# Redesigning a Minibinder Against a Bacterial DUF6883 Domain-Containing Protein

The target is a DUF6883 domain-containing protein from Bacteria.

Target sequence: MPNASEAEVPEAKIVRYLLNPNHRSGKSKAQFFLRHGFRSEEWAKLATALLQHASENEVTRREPTPLGERFVIDGLIALADGSTAMLRVVWFIETGETIARLATAYPVRSKRTTQ

Starting binder sequence: DDDDDDDDRRMFRAEQLIILLRRLGGGGMPIKPAEEYTPEEIDALAAEVRRQARSSESKAAFRYIMNQ

Co-folded model of the target and the binder:
């Protein structure tokens, strides 16, 4: 992913969505991250983990849109409780910009990569 | 499982509508982070973007957003 080291993780994306068990669309994602030791008061820990995930893994899929490009990254992440999971993280770069912003993140089942 | 896919589509739609609305000038409607929109507010956002999209390019972008 271009400029992965400078990608942006907005606080609202973490606190109001990925760690918010009351968010209508993010409930299952929040339950996962909270269960594995992330806390809203320490939202930067999840932000740092997502940035490290983006720097350490290759882009799985690029999806162009009229307004920019989505970058889908599937890879292992170390969770706050010390466990490891396969995480899909989606980033978006708006047309005319160079810096990605976090769109979403959630666990996915690990399929055999050799298939 | 399928609920996660629908949630991702809904969040993507909200984010894309906000970007398009900004490019259209954004007048008359307050904008907040996509994560703060209810489904009803996303519908209202879509209606406003539909109303403001007058060029063929902006209409094509709107159709794309609402279809995927």
């Amino acid at each position: 992913m271009p400029n992965a080291s400078e990608a942006e993780v907005p606080e609202a994306k973490i606190v109001r969505y990925l760690l918010n068990p009351n968010h209508r669309s993010g409930k299952s994602k929040a339950q996962f991250f909270l269960r594995h030791g992330f806390r809203s008061e320490e939202w930067a820990k999840l932000a740092t983990a997502l940035l490290q995930h983006a720097s350490e893994n290759e882009v799985t899929r690029r999806e162009p849109t009229p307004l920019g490009e989505r970058f889908v990254i599937d890879g292992l992440i170390a969770l706050a409780d010390g466990s490891t999971a396969m995480l899909r993280v989606v980033w978006f770069i708006e047309t005319g910009e160079t810096i990605a912003r976090l769109a979403t993140a959630y666990p996915v089942r690990s399929k055999r990569t050799t298939q | 499982d399928d609920d996660d896919d629908d949630d991702d589509r809904r969040m993507f739609r909200a984010e894309q509508l906000i970007i398009l609305l900004r490019r259209l000038g954004g007048g008359g409607m307050p904008i907040k982070p996509a994560e703060e929109y209810t489904p009803e507010e996303i519908d209202a956002l879509a209606a406003e973007v539909r109303r403001q999209a007058r060029s063929s390019e902006s209409k094509a972008a709107f159709r794309y957003i609402m279809n995927q």

Every structure and every binding outcome below is computed from a modelled interface, and none has been measured.

1. Step 1 makes the mutations D8L/M11Y/E35D, two in the binder's helix 1 and one in the loop that follows it. Predicted affinity is lower than for the starting design, which is kept. D8 had a salt bridge with the target's K29 and a hydrogen bond to its Y106; L8 only packs on T104. Y11 trades contact with Y17 and S25 for K13, and D35 loses E35's salt bridge with K13 and its backbone hydrogen bond to H23. The lost polar contacts probably matter, but the three mutations cannot be separated.

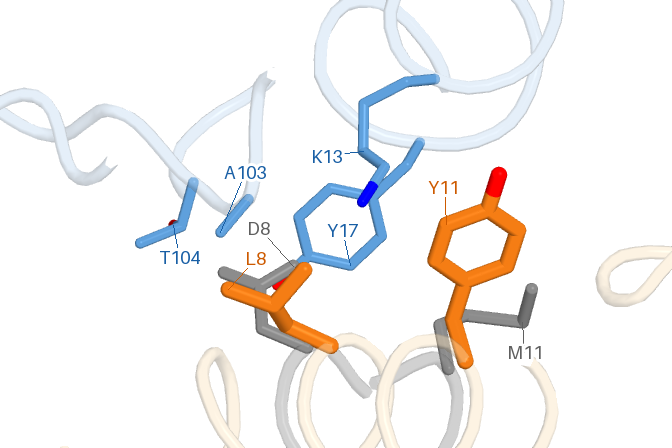
Close-up of D8L and M11Y, with the old binder laid onto the new pose: old side chains gray, new ones orange, and target residues K13, Y17, A103 and T104 blue. Dashes in these pictures mark polar contacts in a single prediction; the description keeps to bonds found in a majority of the models.

2. Step 2 makes D8V alone, in helix 1. Predicted affinity is about the same, and the best design so far keeps D8. The aspartate's salt bridge with the target's K29 and hydrogen bond to Y106 disappear, while V8 packs on T104 and Y106. Packing by the apolar valine may roughly repay the lost polar contacts.

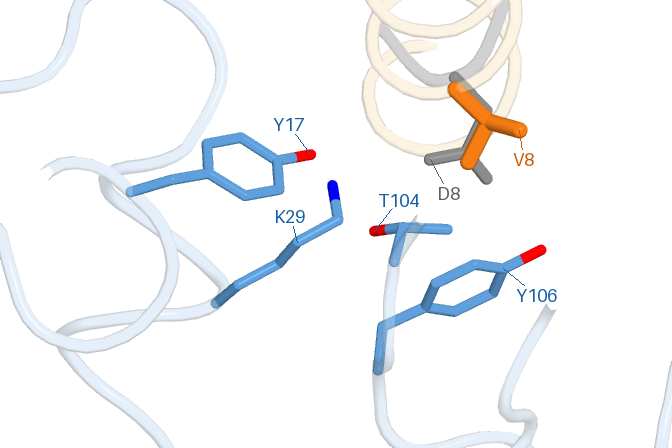
Close-up of D8V with target residues Y17, K29, T104 and Y106.

3. Step 3 combines R13K/Q16F in helix 1 with P39D at the start of helix 2. The predicted effect is close to neutral, and none of the three is carried forward. Q16 packs on the target's L67 and F92 and hydrogen-bonds to T65; F16 gives up that bond but packs on all three residues. Position 13 has no steady target contact before or after, and D39 loses the packing of P39 on R24. Phenylalanine's larger apolar surface may make up for the missing hydrogen bond.

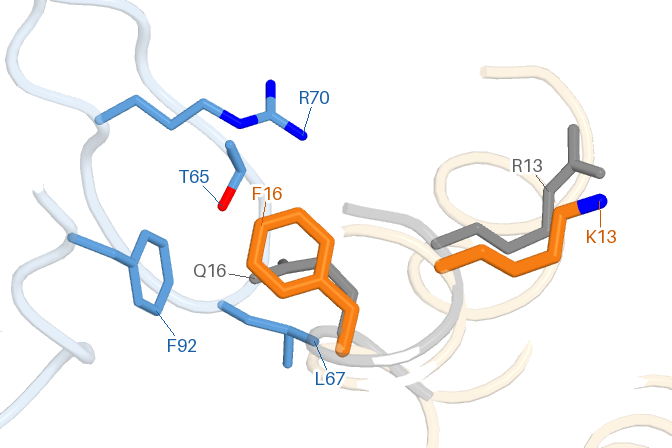
Close-up of Q16F and R13K with target residues T65, L67, R70 and F92.

4. Step 4 makes R10H/I19R/L20F, all in helix 1. Together they are predicted to impair binding severely, so the best design so far is unchanged. I19 had packed on the target's L67, F92 and E94, and L20 on L67, whereas R10 had hardly met the target at all. With the mutations, the model finds no dependable placement for the binder, so no new contacts can be read. A likely contributor is the charged arginine, a poor match for the apolar L67 and F92.

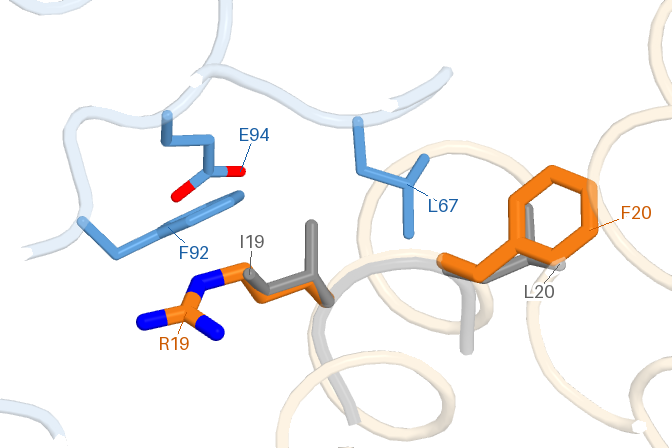
Close-up of I19R and L20F with target residues L67, F92 and E94.

5. Step 5 makes E35D/E36R in the loop after helix 1 and A61K in helix 3. The set is predicted to destabilize the complex, and the best design so far stands. Before, E35 and E36 formed salt bridges with the target's K13 and R16, and A61 packed on P66. Afterwards the binder has no reliably modelled position. R36 would bring positive charge towards the positive R16, which may be part of the problem, though the mutations were not tested apart.

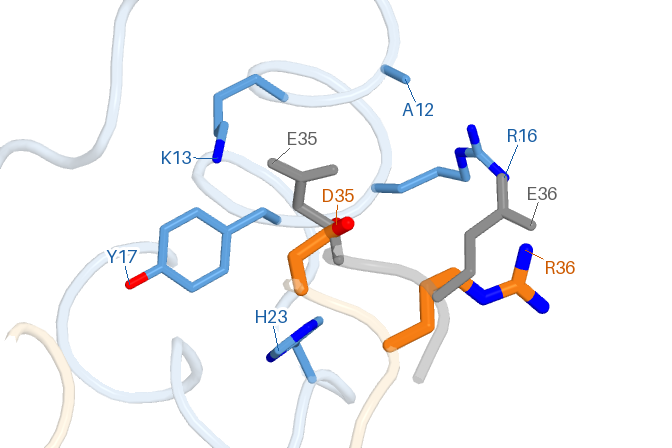
Close-up of E35D and E36R with target residues A12, K13, R16, Y17 and H23.

6. Step 6 makes E15L/E35L/E36L, replacing three acidic residues in helix 1 and the following loop. Predicted affinity hardly moves, and the glutamates stay in the best design so far. Salt bridges with the target's K13 and R16 are lost. In their place L15 packs on F92, L35 on A12, K13 and R16, and L36 on R16, while the backbone hydrogen bond from position 35 to H23 survives. Apolar packing may offset the lost charge pairs here.

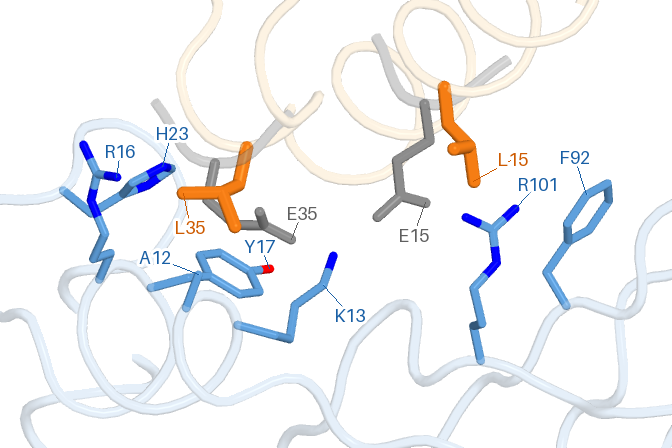
Close-up of E35L and E15L with target residues A12, K13, R16, Y17, H23, F92 and R101.

7. Step 7 makes Q16Y alone, in helix 1. It leaves predicted affinity about where it was, and Q16 is retained. Y16 still packs on the target's L67 and F92 but no longer hydrogen-bonds to T65. Nearby, the binder's R23 loses its packing on L67 while its I65 gains some. The preserved packing on L67 and F92 plausibly explains why so little changes.

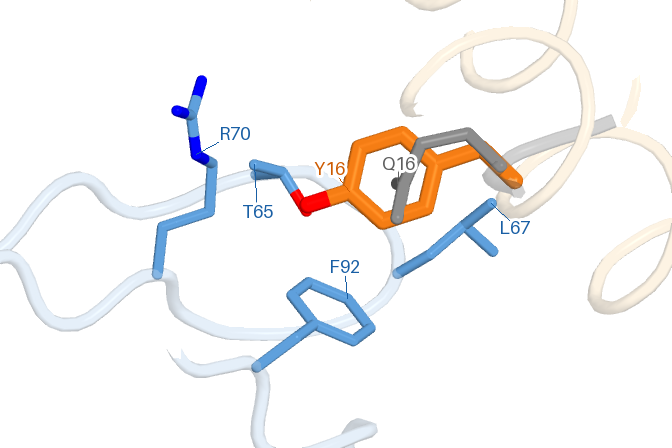
Close-up of Q16Y with target residues T65, L67, R70 and F92.

8. Step 8 makes D5E alone, near the start of helix 1. Predicted affinity is higher, and E5 is carried forward in the new best design so far. D5 had no steady contact with the target; E5 forms a salt bridge with R88 and packs on Y106. D4 also gains a backbone hydrogen bond to K29, although D8 loses its polar contacts with K29 and Y106. Glutamate has the same charge as aspartate on a longer side chain, which probably lets it reach R88.

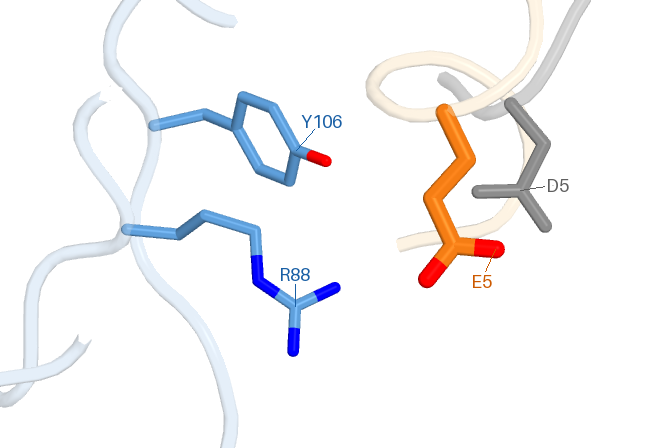
Close-up of D5E with target residues R88 and Y106.

9. Step 9 makes D4N/Q16M in helix 1 and E36D in the loop. The trio is predicted to improve binding, and all three mutations join the best design so far. N4 gives up a hydrogen bond to the target's S28 but keeps its backbone hydrogen bond to K29 and its packing on K29 and Y106. M16 still packs on L67 and F92, and D36 keeps the salt bridge with R16. These contacts scarcely change, so they do not explain the gain or show which mutation brings it.

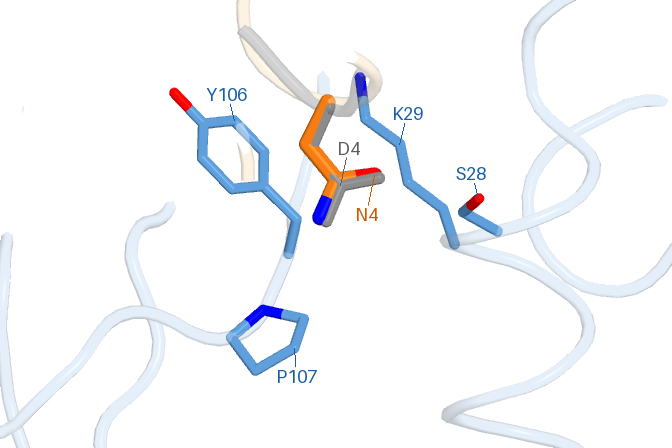
Close-up of D4N with target residues S28, K29, Y106 and P107.

10. Step 10 makes E5D/D7P in helix 1 and Y64E in helix 3. Predicted affinity falls sharply, and the best design so far is kept. D5 scarcely reaches the target's R88 and Y106, where E5 had a salt bridge and packing. P7 loses D7's salt bridge with K29 and hydrogen bonds to Y17 and S25, E64 no longer packs on T65, and the whole binder shifts. Proline's side chain cannot replace the charge of D7, a plausible part of the loss, but the shares of the three are unknown.

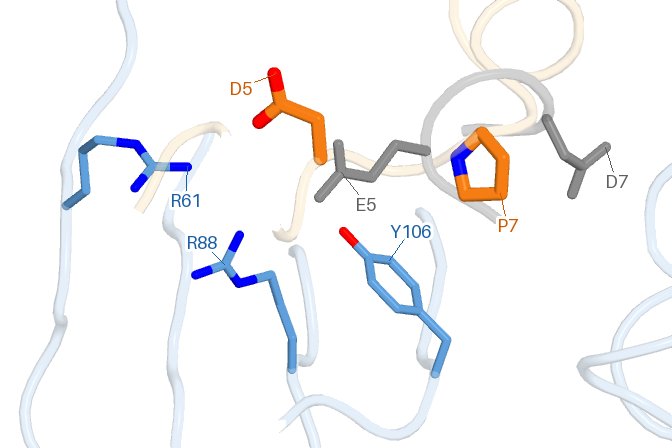
Close-up of D7P and E5D, with the old binder laid onto the new pose and target residues R61, R88 and Y106.

11. Step 11 makes F12Q/E15Y in helix 1 and T38Y in the loop before helix 2. The predicted effect is about nil, and the best design so far does not change. F12 packed on the target's T65 and R70; Q12 hydrogen-bonds to R70 and packs on R70 and F92. Y15 exchanges a salt bridge with K13 for packing on F92, and Y38 packs on R24, which T38 had only approached. The new contacts may simply balance the old ones.

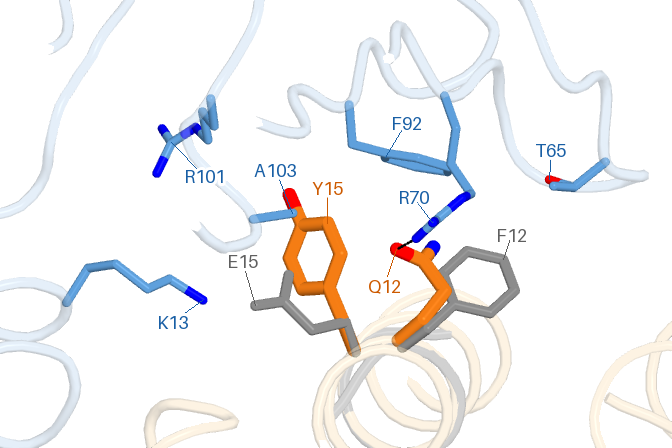
Close-up of F12Q and E15Y with target residues K13, T65, R70, F92, R101 and A103.

12. Step 12 makes N4F alone, in helix 1. Predicted affinity stays about level, and N4 is kept. F4 packs on the target's S28, K29, Y106 and P107, a broader contact than N4 made, and the backbone hydrogen bond to K29 remains. Elsewhere, the binder's R22 loses its salt bridge with E94. The phenylalanine's extra packing may be cancelled by that loss.

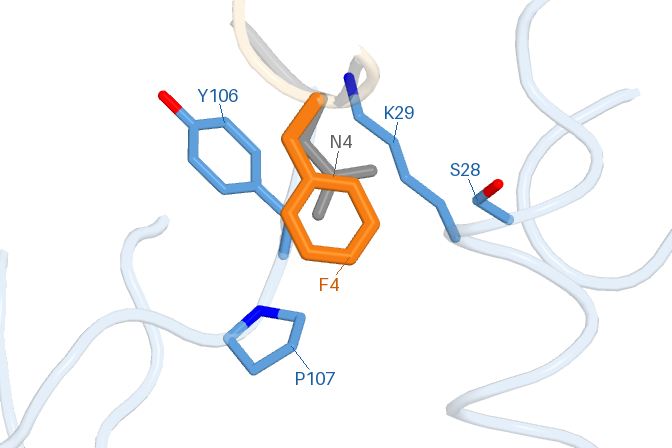
Close-up of N4F with target residues S28, K29, Y106 and P107.

13. Step 13 makes M16Y/I19L in helix 1 and Y64W in helix 3. This combination is predicted to destabilize the complex strongly, and none of it is carried forward. Y16 still packs on the target's L67 and F92, and W64 on T65 and P66, just as their predecessors did. L19 keeps F92 and E94 but loses L67, and D7 loses its hydrogen bonds to Y17 and S25. The contacts alone do not account for so large a drop, nor do they single out one mutation.

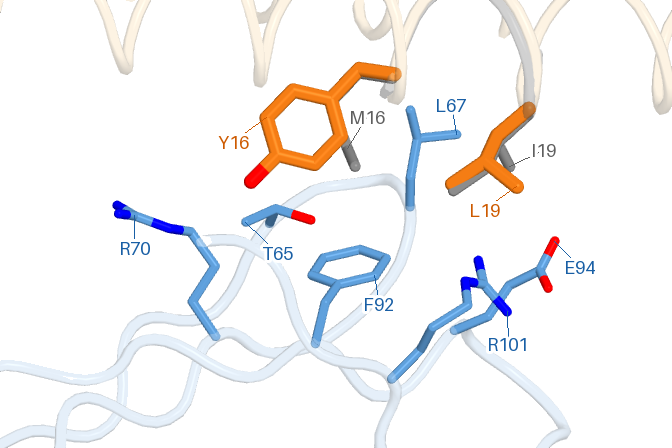
Close-up of I19L and M16Y with target residues T65, L67, R70, F92, E94 and R101.

14. Step 14 makes R23K alone, towards the end of helix 1. Predicted affinity is nearly unchanged, and R23 stays. The arginine had a salt bridge with the target's E94, a side-chain hydrogen bond to the backbone of T95, and packing on L67; K23 retains only the packing. Lysine does keep a positive charge in the neighbourhood of E94, which may soften the loss.

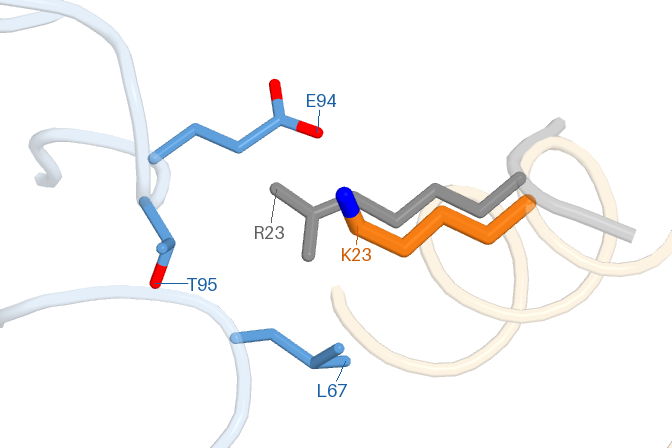
Close-up of R23K with target residues L67, E94 and T95.

15. Step 15 makes R23V in helix 1, D36N in the loop and I42Q in helix 2. Predicted affinity decreases, and the best design so far is retained. V23 has no steady contact with the target, losing the salt bridge with E94, the hydrogen bond to the backbone of T95 and the packing on L67. N36 loses the salt bridge with R16, while position 42 touches nothing steadily either way. Removing charges that complement E94 and R16 probably hurts, but the two effects are not separated.

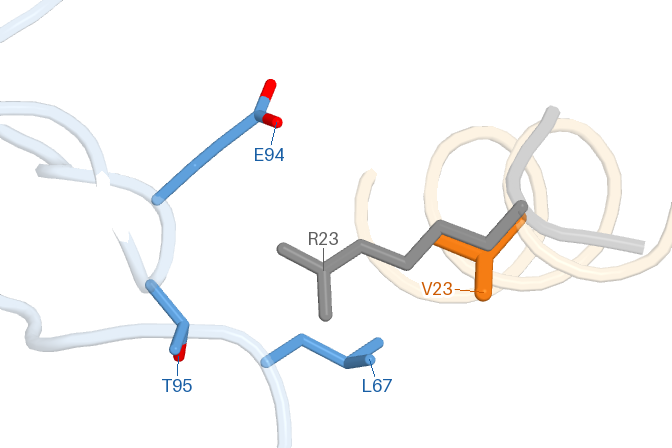
Close-up of R23V with target residues L67, E94 and T95.

16. Step 16 makes Y64R alone, in helix 3. It is predicted to impair binding, and Y64 remains. The tyrosine packs on the target's T65 and P66, whereas R64 reaches only P66. R23 also loses its hydrogen bond to the backbone of T95, though N4 gains one to S28. Arginine lacks tyrosine's aromatic ring, which probably makes it a weaker packing partner here.

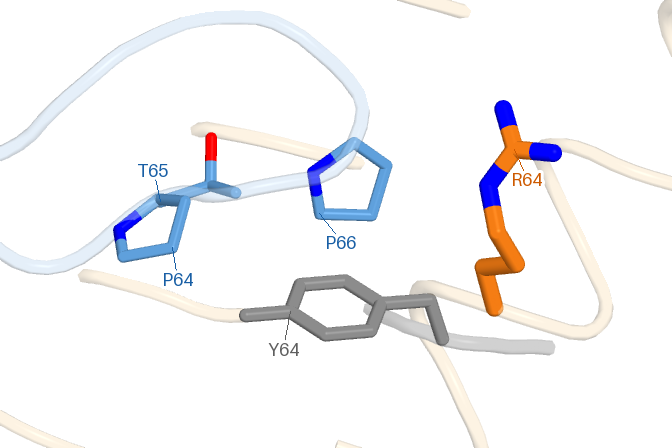
Close-up of Y64R with target residues P64, T65 and P66.

17. Step 17 makes E15D/I18R in helix 1 and Y64W in helix 3. Predicted affinity increases, and all three mutations enter the best design so far. D15 exchanges E15's salt bridge with the target's K13 for one with R101. R18, where isoleucine had no steady contact, sits near R101 with the same charge, an unfavourable pairing. W64 packs on T65 and P66 as Y64 did, and A61 now packs on P66 too. The attraction between D15 and R101 may help, but no single mutation can be credited.

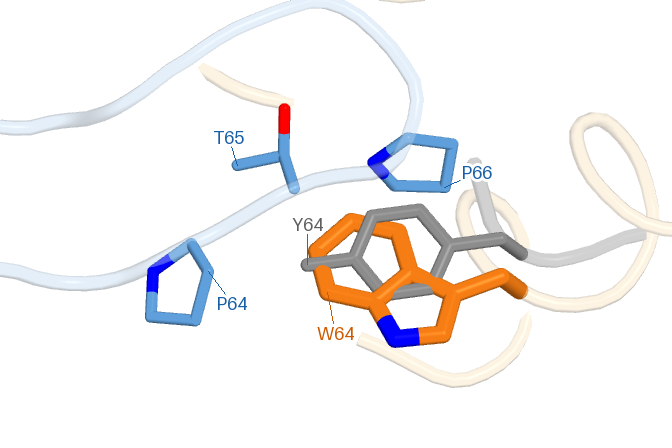
Close-up of Y64W with target residues P64, T65 and P66.

18. Step 18 makes D8A in helix 1, E35P in the loop and E40A in helix 2. Predicted affinity is about the same, and the best design so far keeps its acidic residues. A8 packs on the target's Y106 but loses D8's salt bridge with R70, and A40 loses E40's with R24. P35 gives up the salt bridge with K13, yet packs on A12, K13, R16 and Y17 and keeps the backbone hydrogen bond to H23. That broader packing may compensate for the missing charges.

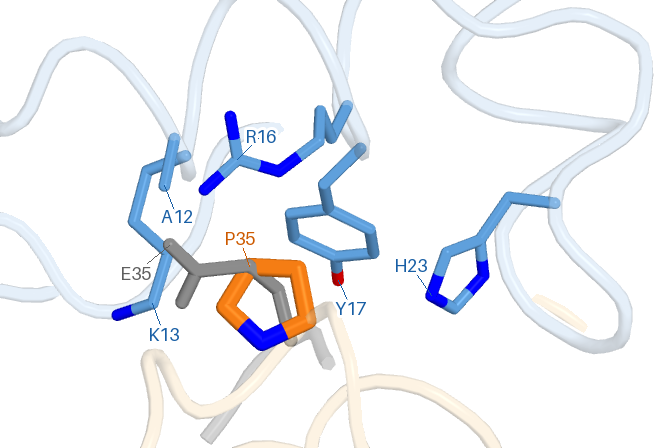
Close-up of E35P with target residues A12, K13, R16, Y17 and H23.

The best design overall is the one from step 17. It carries D4N/D5E/E15D/Q16M/I18R/E36D/Y64W and is predicted to bind far better than the starting design.

Final binder sequence: DDDNEDDDRRMFRADMLRILLRRLGGGGMPIKPAEDYTPEEIDALAAEVRRQARSSESKAAFRWIMNQ

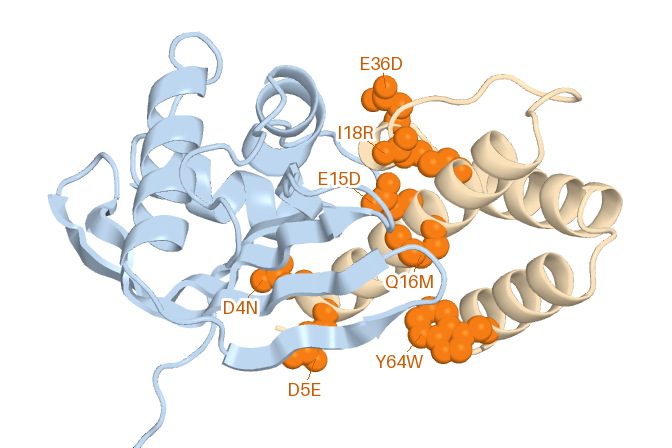
The whole final complex, with the target pale blue, the binder pale orange, and the side chains that differ from the start shown as orange spheres.

What this target wants from a binder, as far as the predictions go, is a first helix that is acidic at its start and apolar further along. Near the start, position 5 gives the clearest lesson: glutamate is favored over aspartate, apparently because it reaches the target's R88. D7 meets K29, Y17 and S25, and its one replacement, proline, came in a set that did badly. Position 8 is more forgiving, since valine alone changed little.

Further along, position 16 should pack on L67 and F92. Methionine sits there in the final design, and glutamine, phenylalanine and tyrosine held up in some backgrounds. Isoleucine looks worth keeping at position 19, although both replacements were tested only in company. At position 23, a positive charge facing E94 is favored: lysine was tolerated, while valine was part of a weaker set.

In the loop, the backbone hydrogen bond from position 35 to H23 seems worth preserving; leucine and proline kept it in sets that held level. Position 36 suits an acidic residue opposite R16, and leucine was tolerated in one set, but arginine is a risk. In helix 3, position 64 favors an aromatic side chain against T65 and P66, and arginine alone weakened the prediction.

The main things to avoid are a charge placed against L67 and F92, positive charge facing R16, and the loss of the aromatic ring at position 64. Not every lost salt bridge is costly, however: at positions 8, 15 and 35, packing often seemed to compensate.